The target is a putative gamma-glutamylcyclotransferase from the fungus Periconia. Its binding site combines a largely nonpolar helix, the neighboring loops and short helices, and a stretch near the C-terminus.

Target sequence: MGAQPHTAFFYGTLMSPTVLALALQAPKSKDLNPTPAVLPAYTRRRVQNAAYPAIIPSTSSHSVQGMLISGLSDADIKALDRFEGDEYQRVEVKVRVVSSLSSASSQSAEGEGEEVEAETYIWIAGEDHLEDEEWDFERFVKEEMGGFLAGEGL

The starting design is a minibinder of 67 residues with three helices: NSYNFSEEDIERAEEIFKAMMRRRKEEGMTMTEFLEEFLETLQSIKESGKEELAEALLEILFKFLKN

Predicted complex (target, then binder):
Amino acid sequence: MGAQPHTAFFYGTLMSPTVLALALQAPKSKDLNPTPAVLPAYTRRRVQNAAYPAIIPSTSSHSVQGMLISGLSDADIKALDRFEGDEYQRVEVKVRVVSSLSSASSQSAEGEGEEVEAETYIWIAGEDHLEDEEWDFERFVKEEMGGFLAGEGL
Amino acid sequence: NSYNFSEEDIERAEEIFKAMMRRRKEEGMTMTEFLEEFLETLQSIKESGKEELAEALLEILFKFLKN
């Protein structure tokens, strides 16, 4: 039985190709083509004293923008489970594909995107460890390492 | 404790990580720049045949970099 492909939805640090490569511990021989997508009825929060985010269920007025990655092997999923640890749970969700940032901001993207079944990682370590503040990917990629270590004693 | 590391590898990995963080903080590197050099360092350690050290180093990063 060969590898059966998985599709995952990433909304945080794994949207960085470098973070994904580290998490998968794989050479870039695999062609991973990210596709923008939106996960409805979830909200994304900053994790206290961390550089990474989490999502939790929310009302239909909230959604999370992220990326779909398909073609993931069973080994890739095991690596992602190790990377995420026990603060997250892998669950099945449905997301809507969007064509671009422009389309994501227009009504046509909301009404016309393909619905795709995917797996994602939701927070299970308690909402009291989450901030009310939204997590920002562009701030993450540009943050100086001093800020990354602010809450850590290494 | 999902991976079985020797104390020597843990201590060496911690030394490597701290040195990388200190140097990059002094240089004002962005997260992306740091992570790219981290990946290169990890690959170099694996190429030298020190797989367990590389895994210990990666585990340290994962404590601070999730989803």

Binder helix 1 lies against the target's C-terminal stretch, helices 2 and 3 meet around target L22, and the binder's tail reaches target Y11 and T13. All structures and outcomes here are computed, with each change judged from a modelled interface and nothing measured. Each mutant is built on the best design so far, called the parent, and compared with it.

The first mutant is F38W, in binder helix 2, where the phenylalanine rests on target L22. With this swap, the binder is predicted to bind more loosely. Tryptophan still touches L22 and the binder's tail gains hydrogen bonds, but binder M31 loses its backbone hydrogen bond to target E143. The larger ring may shift the helix, and the swap is dropped.

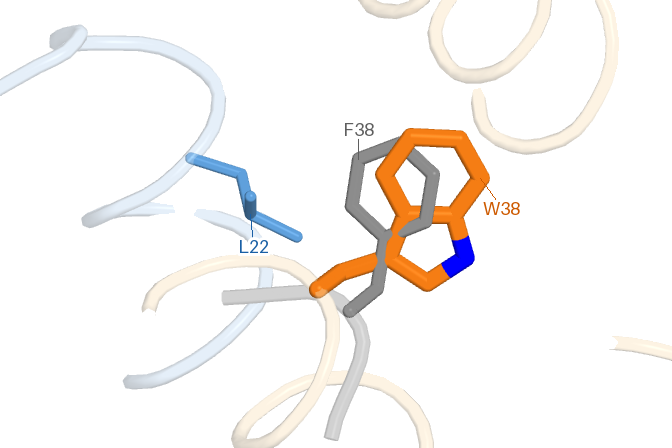
F38W beside target L22, with the old side chain in gray, the new one in orange and target residues in blue. Only one of the repeated predictions is pictured each time, with dashes for its possible hydrogen bonds; the discussion ignores those that don't recur across predictions.

L58Y changes a leucine in helix 3 that lies against target L22 and Q25. Predicted binding is far worse than the parent's. The model cannot place this mutant reliably, so there are no new contacts to read. A long, rigid aromatic side chain may not fit here, and leucine stays.

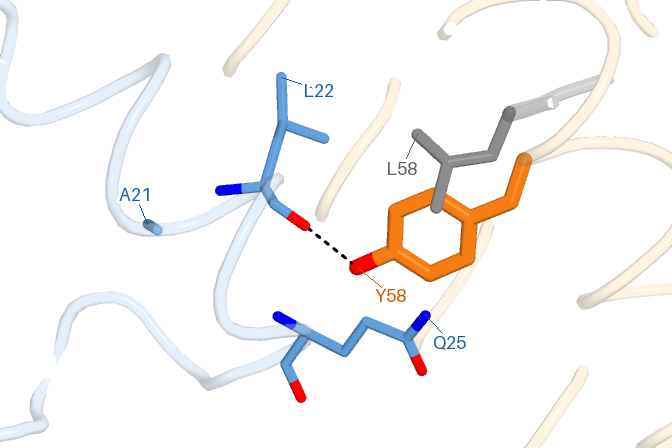
L58Y with target A21, L22 and Q25.

The next mutant pairs T30A with L58I. Binder T30, in the loop before helix 2, touches target K142, while binder L58 meets target L22 and Q25. Together the swaps make for a worse binder in the prediction. The pose is again uncertain, and with two simultaneous changes neither can take the blame. Both are discarded.

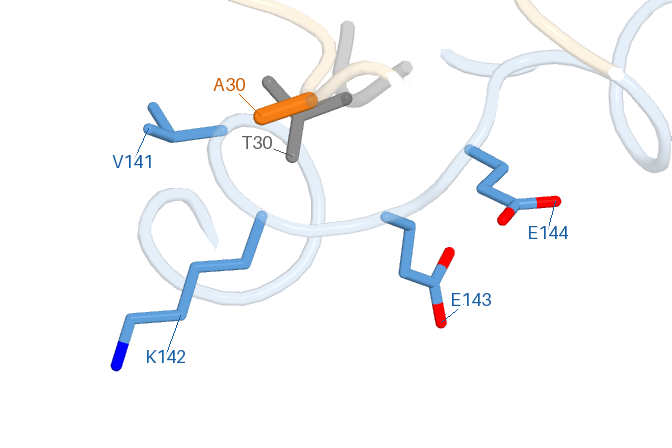
T30A with target V141, K142, E143 and E144.

L65Y alters the binder's tail, where leucine nestles among target T13, V19 and F140. The variant is expected to bind much more loosely, and it yields no dependable pose. Tyrosine probably brings too much bulk, along with a polar hydroxyl, into a mostly nonpolar pocket. The parent stands.

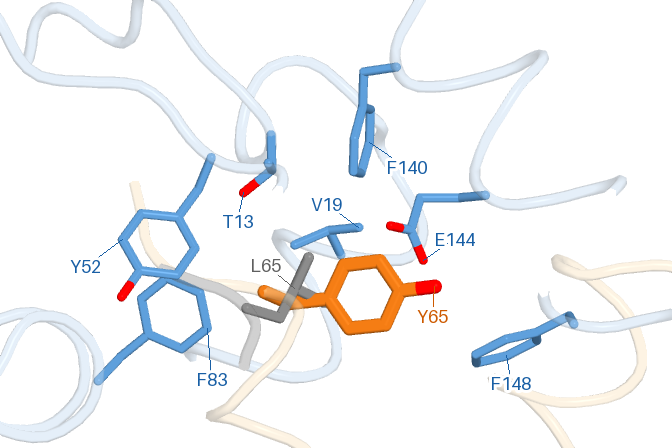
L65Y among target T13, V19, F83 and F140.

Q43L replaces a glutamine in helix 2 that has no lasting contact with the target. Modelled binding is far better than the parent's. The leucine settles onto target A26 and P27, and binder L39 picks up target A21, although binder M21 and F62 each give up a contact. Alanine and proline offer a nonpolar surface, which leucine likely covers better than a polar amide can. This mutant becomes the parent.

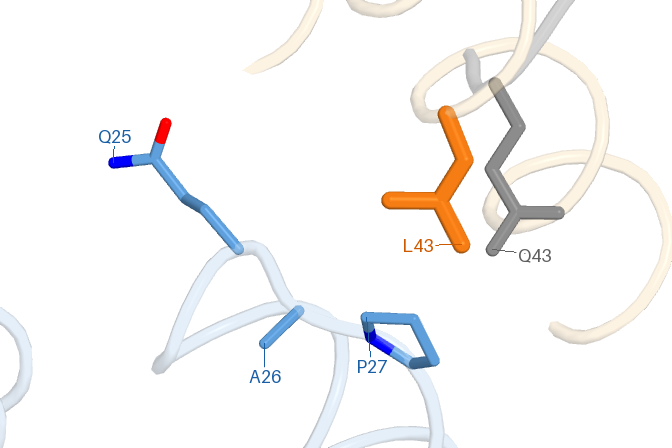
Q43L with target Q25, A26 and P27.

E36M changes a helix 2 glutamate that leans on target T18 and forms a salt bridge with target K28. The swap makes for a much worse predicted binder, with no trustworthy pose. Methionine is similarly long but uncharged, so losing the pairing with lysine is a plausible cause. Glutamate is kept.

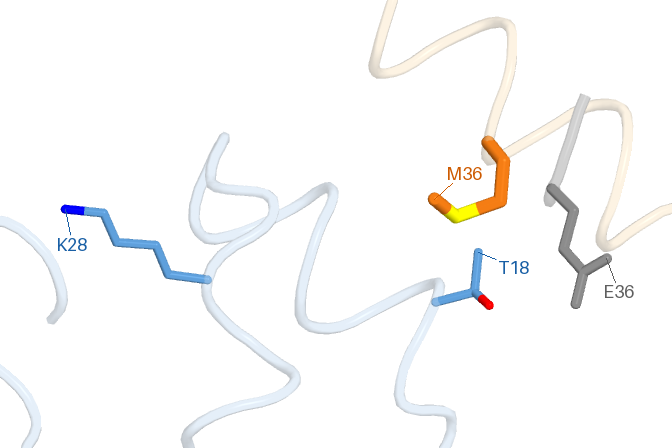
E36M with target T18 and K28.

F17L, in helix 1, replaces a phenylalanine that touches target L154. With leucine in place, the binder is computed to bind much more loosely. The L154 contact survives, so the contacts do not explain the drop. The ring may supply surface or support the binder's own fold, and it stays.

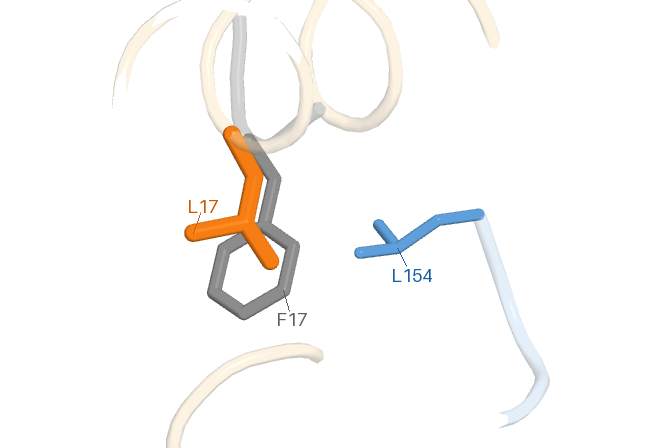
F17L beside target L154.

M31Y and E51F come together. Binder M31, at the start of helix 2, packs against target F140 and M145 and makes a backbone hydrogen bond to target E143. Binder E51, in helix 3, only grazes target Q25. Predicted binding falls below the parent's. Y31 keeps just the M145 contact, F51 finds no stable partner, and binder T32 loses its hydrogen bond to the backbone of target V141. The tyrosine may unsettle this stretch, though its effect is not isolated. Neither swap is kept.

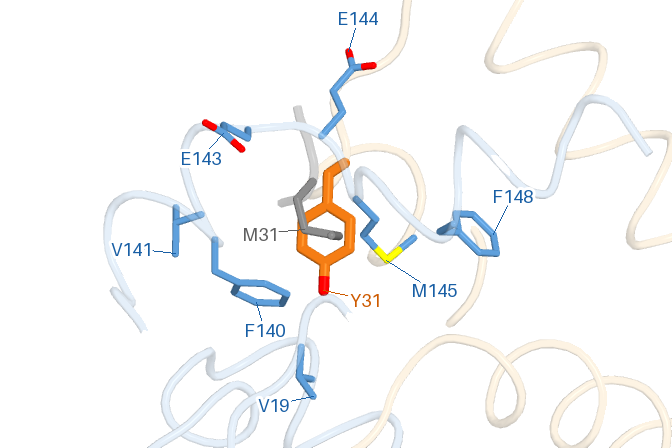
M31Y with target F140, V141, E143 and M145.

Another mutant combines M31F, at the same methionine, with F62Y, where the helix 3 phenylalanine meets target F83. The pair makes for a far worse binder in the model. F31 still touches target F140 and M145, and Y62 reaches target R82 as well as F83, but the hydrogen bonds to target E143 and V141 vanish. Both mutants with a ring at position 31 lose these bonds, suggesting that flexible methionine fits better, although each carries a second swap. The parent is unchanged.

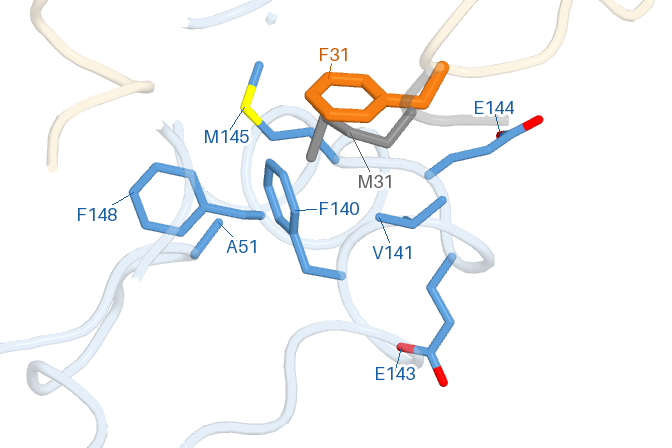
M31F with target F140, E143, M145 and F148.

F17Y adds a hydroxyl to the helix 1 ring that rests on target L154. Once it is adopted, the binder is predicted to bind more tightly. Tyrosine holds the same contact and no new one appears, so the gain has no clear structural explanation. Set beside F17L, it suggests a preference for an aromatic side chain. F17Y joins Q43L in the parent.

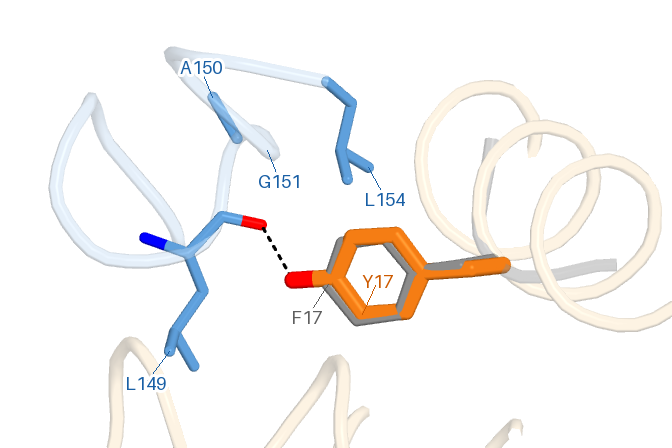
F17Y with target L149, A150, G151 and L154.

T32E replaces the helix 2 threonine that hydrogen-bonds to the backbone of target V141. Computed binding is worse than the parent's. Glutamate instead forms a hydrogen bond with target T18 and a salt bridge with target K28, while binder E36 loses its packing against T18. The new polar contacts apparently do not repay the loss of a short link to the backbone, so threonine stays.

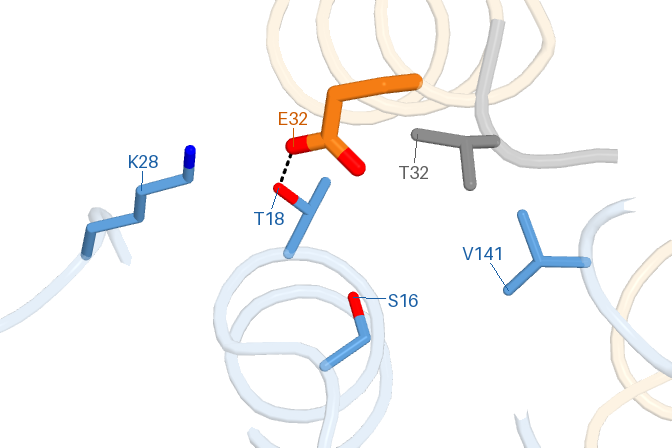
T32E with target T18, K28 and V141.

Y17L is paired with G28N. Binder Y17 lies on target L154, and binder G28, in the loop after helix 1, just brushes target E144. The result is a much worse predicted binder. L17 has no persistent target contact, and N28 remains as peripheral as the glycine. This agrees with the earlier leucine at position 17, though G28N may contribute. Both are discarded.

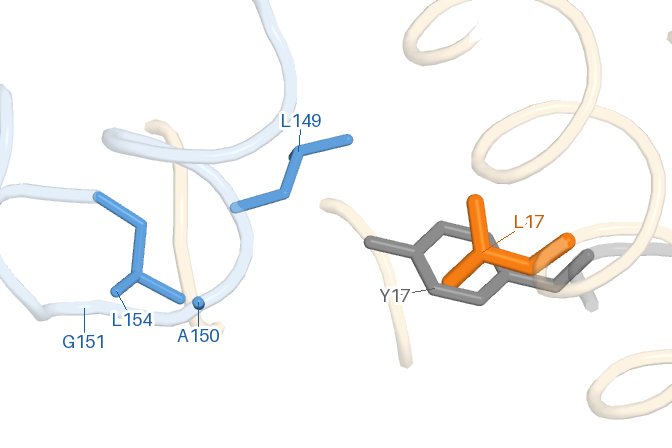
Y17L with target L149, A150, G151 and L154.

L61A shortens a helix 3 leucine that presses on target L22. The variant is expected to bind far more loosely. Alanine no longer reaches the target, and binder L65 loses touch with target T13. Trimming the side chain to a methyl group probably leaves a gap in the nonpolar center of the interface. Leucine remains.

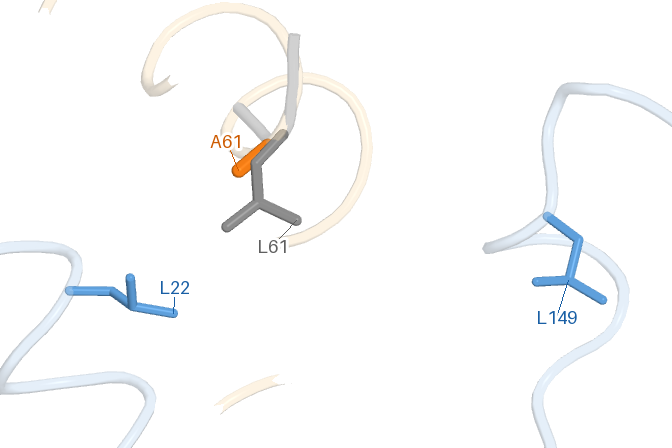
L61A with target L22 and L149.

M21N and L58V are made together. Binder M21, in helix 1, contacts target M145, L149 and A150, while binder L58 now touches only target Q25. Predicted binding is better than the parent's. N21 merely skims target L149, E152 and L154, and V58 keeps Q25. Elsewhere, binder L42 and K46 gain contact with Q25, and binder T30 with target K142. Smaller side chains may let the helices settle differently, but neither swap can be credited alone. Both enter the parent.

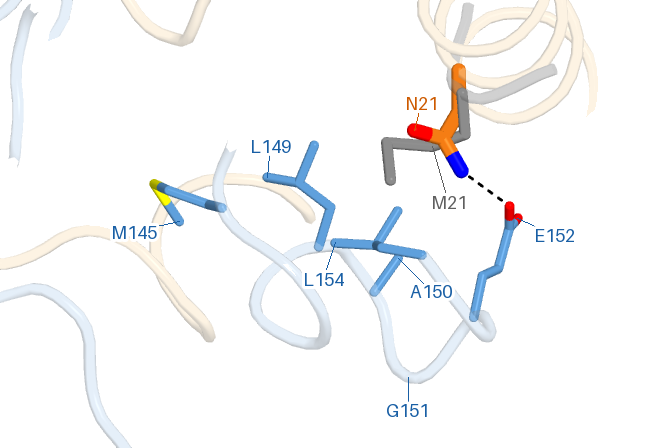
M21N with target M145, L149, A150, E152 and L154.

L43R puts arginine in place of the helix 2 leucine covering target A26 and P27. It makes for a far worse modelled binder. Arginine leaves that patch and only grazes target K28, another positive side chain, while binder L39 and L42 each lose a contact. As with the original glutamine, a polar residue seems poorly matched to this surface. Leucine is retained.

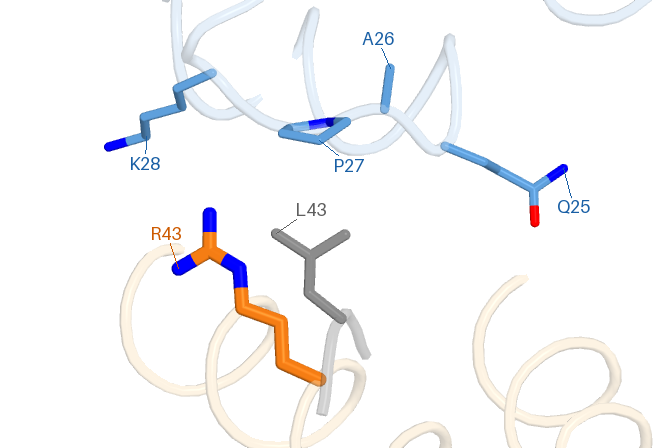
L43R with target Q25, A26, P27 and K28.

L39T changes a helix 2 leucine that spans target T18, A21, L22 and K28. With this swap, the binder is predicted to bind much more loosely. Threonine makes only faint contact with target A21, L22 and A26, and binder M31 loses its hold on target F140 and E143. Shorter reach or added polarity could be responsible. The swap is dropped.

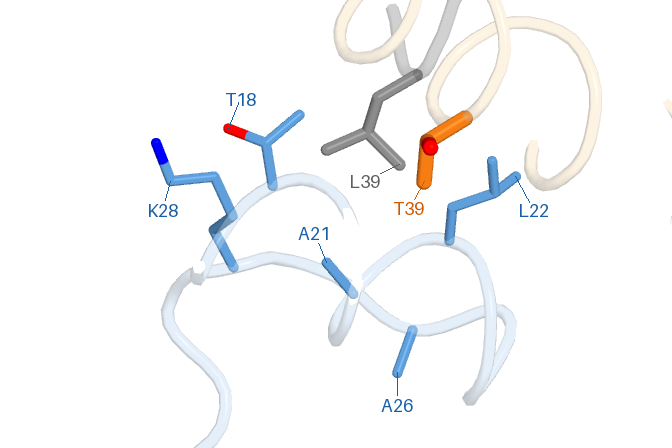
L39T with target T18, A21, L22, A26 and K28.

L39V replaces the same leucine with a nonpolar residue shaped like threonine. Computed binding is far below the parent's. Of leucine's target partners, valine keeps only L22, and binder L35 loses its own contact there. Since removing the hydroxyl brings no rescue, the likely problem is the shared short, beta-branched shape, which reaches less far and suits a helix less well. L39 stays.

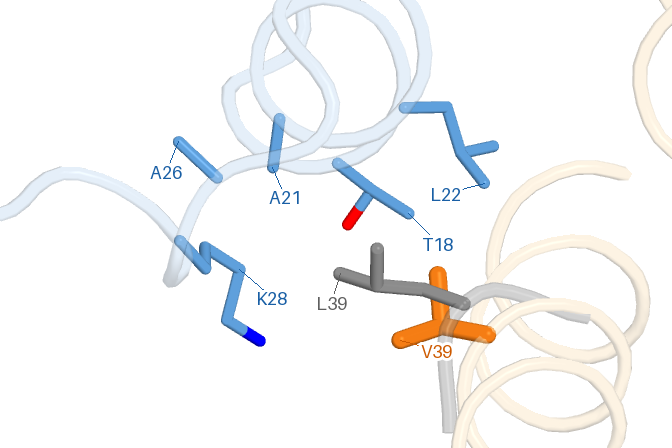
L39V with target T18, A21, L22, A26 and K28.

R24A trims a helix 1 arginine that lies against target L149. The prediction is an essentially unchanged binder. Alanine touches target M145, binder M31 picks up L149, and binder Y17 gains a hydrogen bond to the backbone of L149, while binder N67 loses one to target T13. These small trades may cancel, and the charge appears dispensable. With no clear gain, the parent keeps arginine.

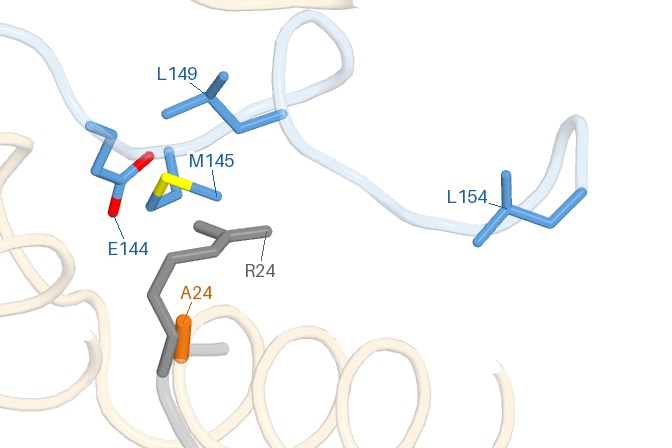
R24A with target E144, M145, L149 and L154.

K66M alters a tail lysine that packs against target Y52 and E84 and hydrogen-bonds to target T13 and the backbone of target F83. The variant is expected to bind far more loosely. Methionine lies against target V19 and F83 with neither hydrogen bond, and binder M31 loses contact with target F140 and E143. Lysine's combination of a carbon chain and a charged tip probably helps position the tail. The swap is not kept.

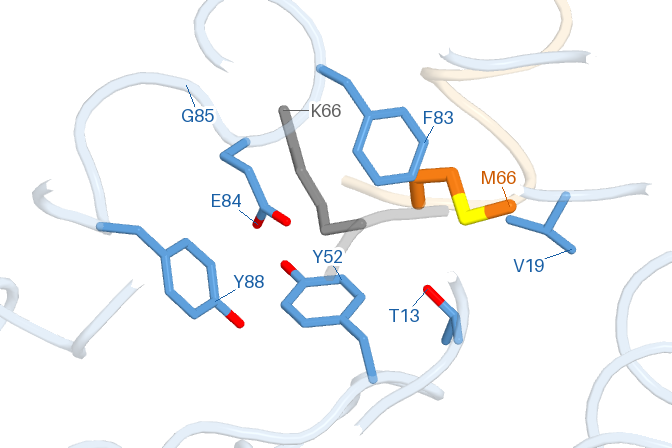
K66M with target T13, V19, Y52, F83 and E84.

The best design overall carries F17Y, M21N, Q43L and L58V. It is predicted to bind far better than the starting design, and its interface is modelled with confidence.

Final sequence: NSYNFSEEDIERAEEIYKAMNRRRKEEGMTMTEFLEEFLETLLSIKESGKEELAEALVEILFKFLKN

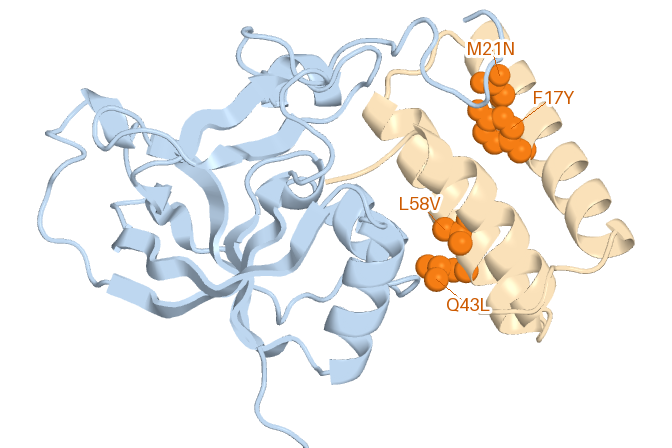
The whole final complex, with the target in pale blue, the binder in pale orange and side chains that differ from the start as orange spheres.

Against this target, the predictions favor leucines at the center of the interface: binder L39 and L61 around target L22, binder L43 over target A26 and P27, and binder L65 in the pocket by target V19 and F140. They also favor an aromatic residue at binder position 17, preferably tyrosine. Methionine at 31 looks safer than a ring, and asparagine at 21 with valine at 58 is supported only as a pair.

Around this center, the predictions favor specific polar partners: binder T32 for the backbone of target V141, binder E36 for target K28, and binder K66 near target F83 and E84. The salt bridge from binder E59 to target R82 and the hydrogen bonds from binder N67 to target Y11, T13 and E84 persist, though neither residue is varied. Binder position 24 tolerates alanine. The changes to avoid, as modelled, are bulkier aromatics at binder positions 38, 58 and 65, short side chains at 39 and 61, polar residues at 43, a longer acidic side chain at 32, and methionine in place of the charges at 36 and 66.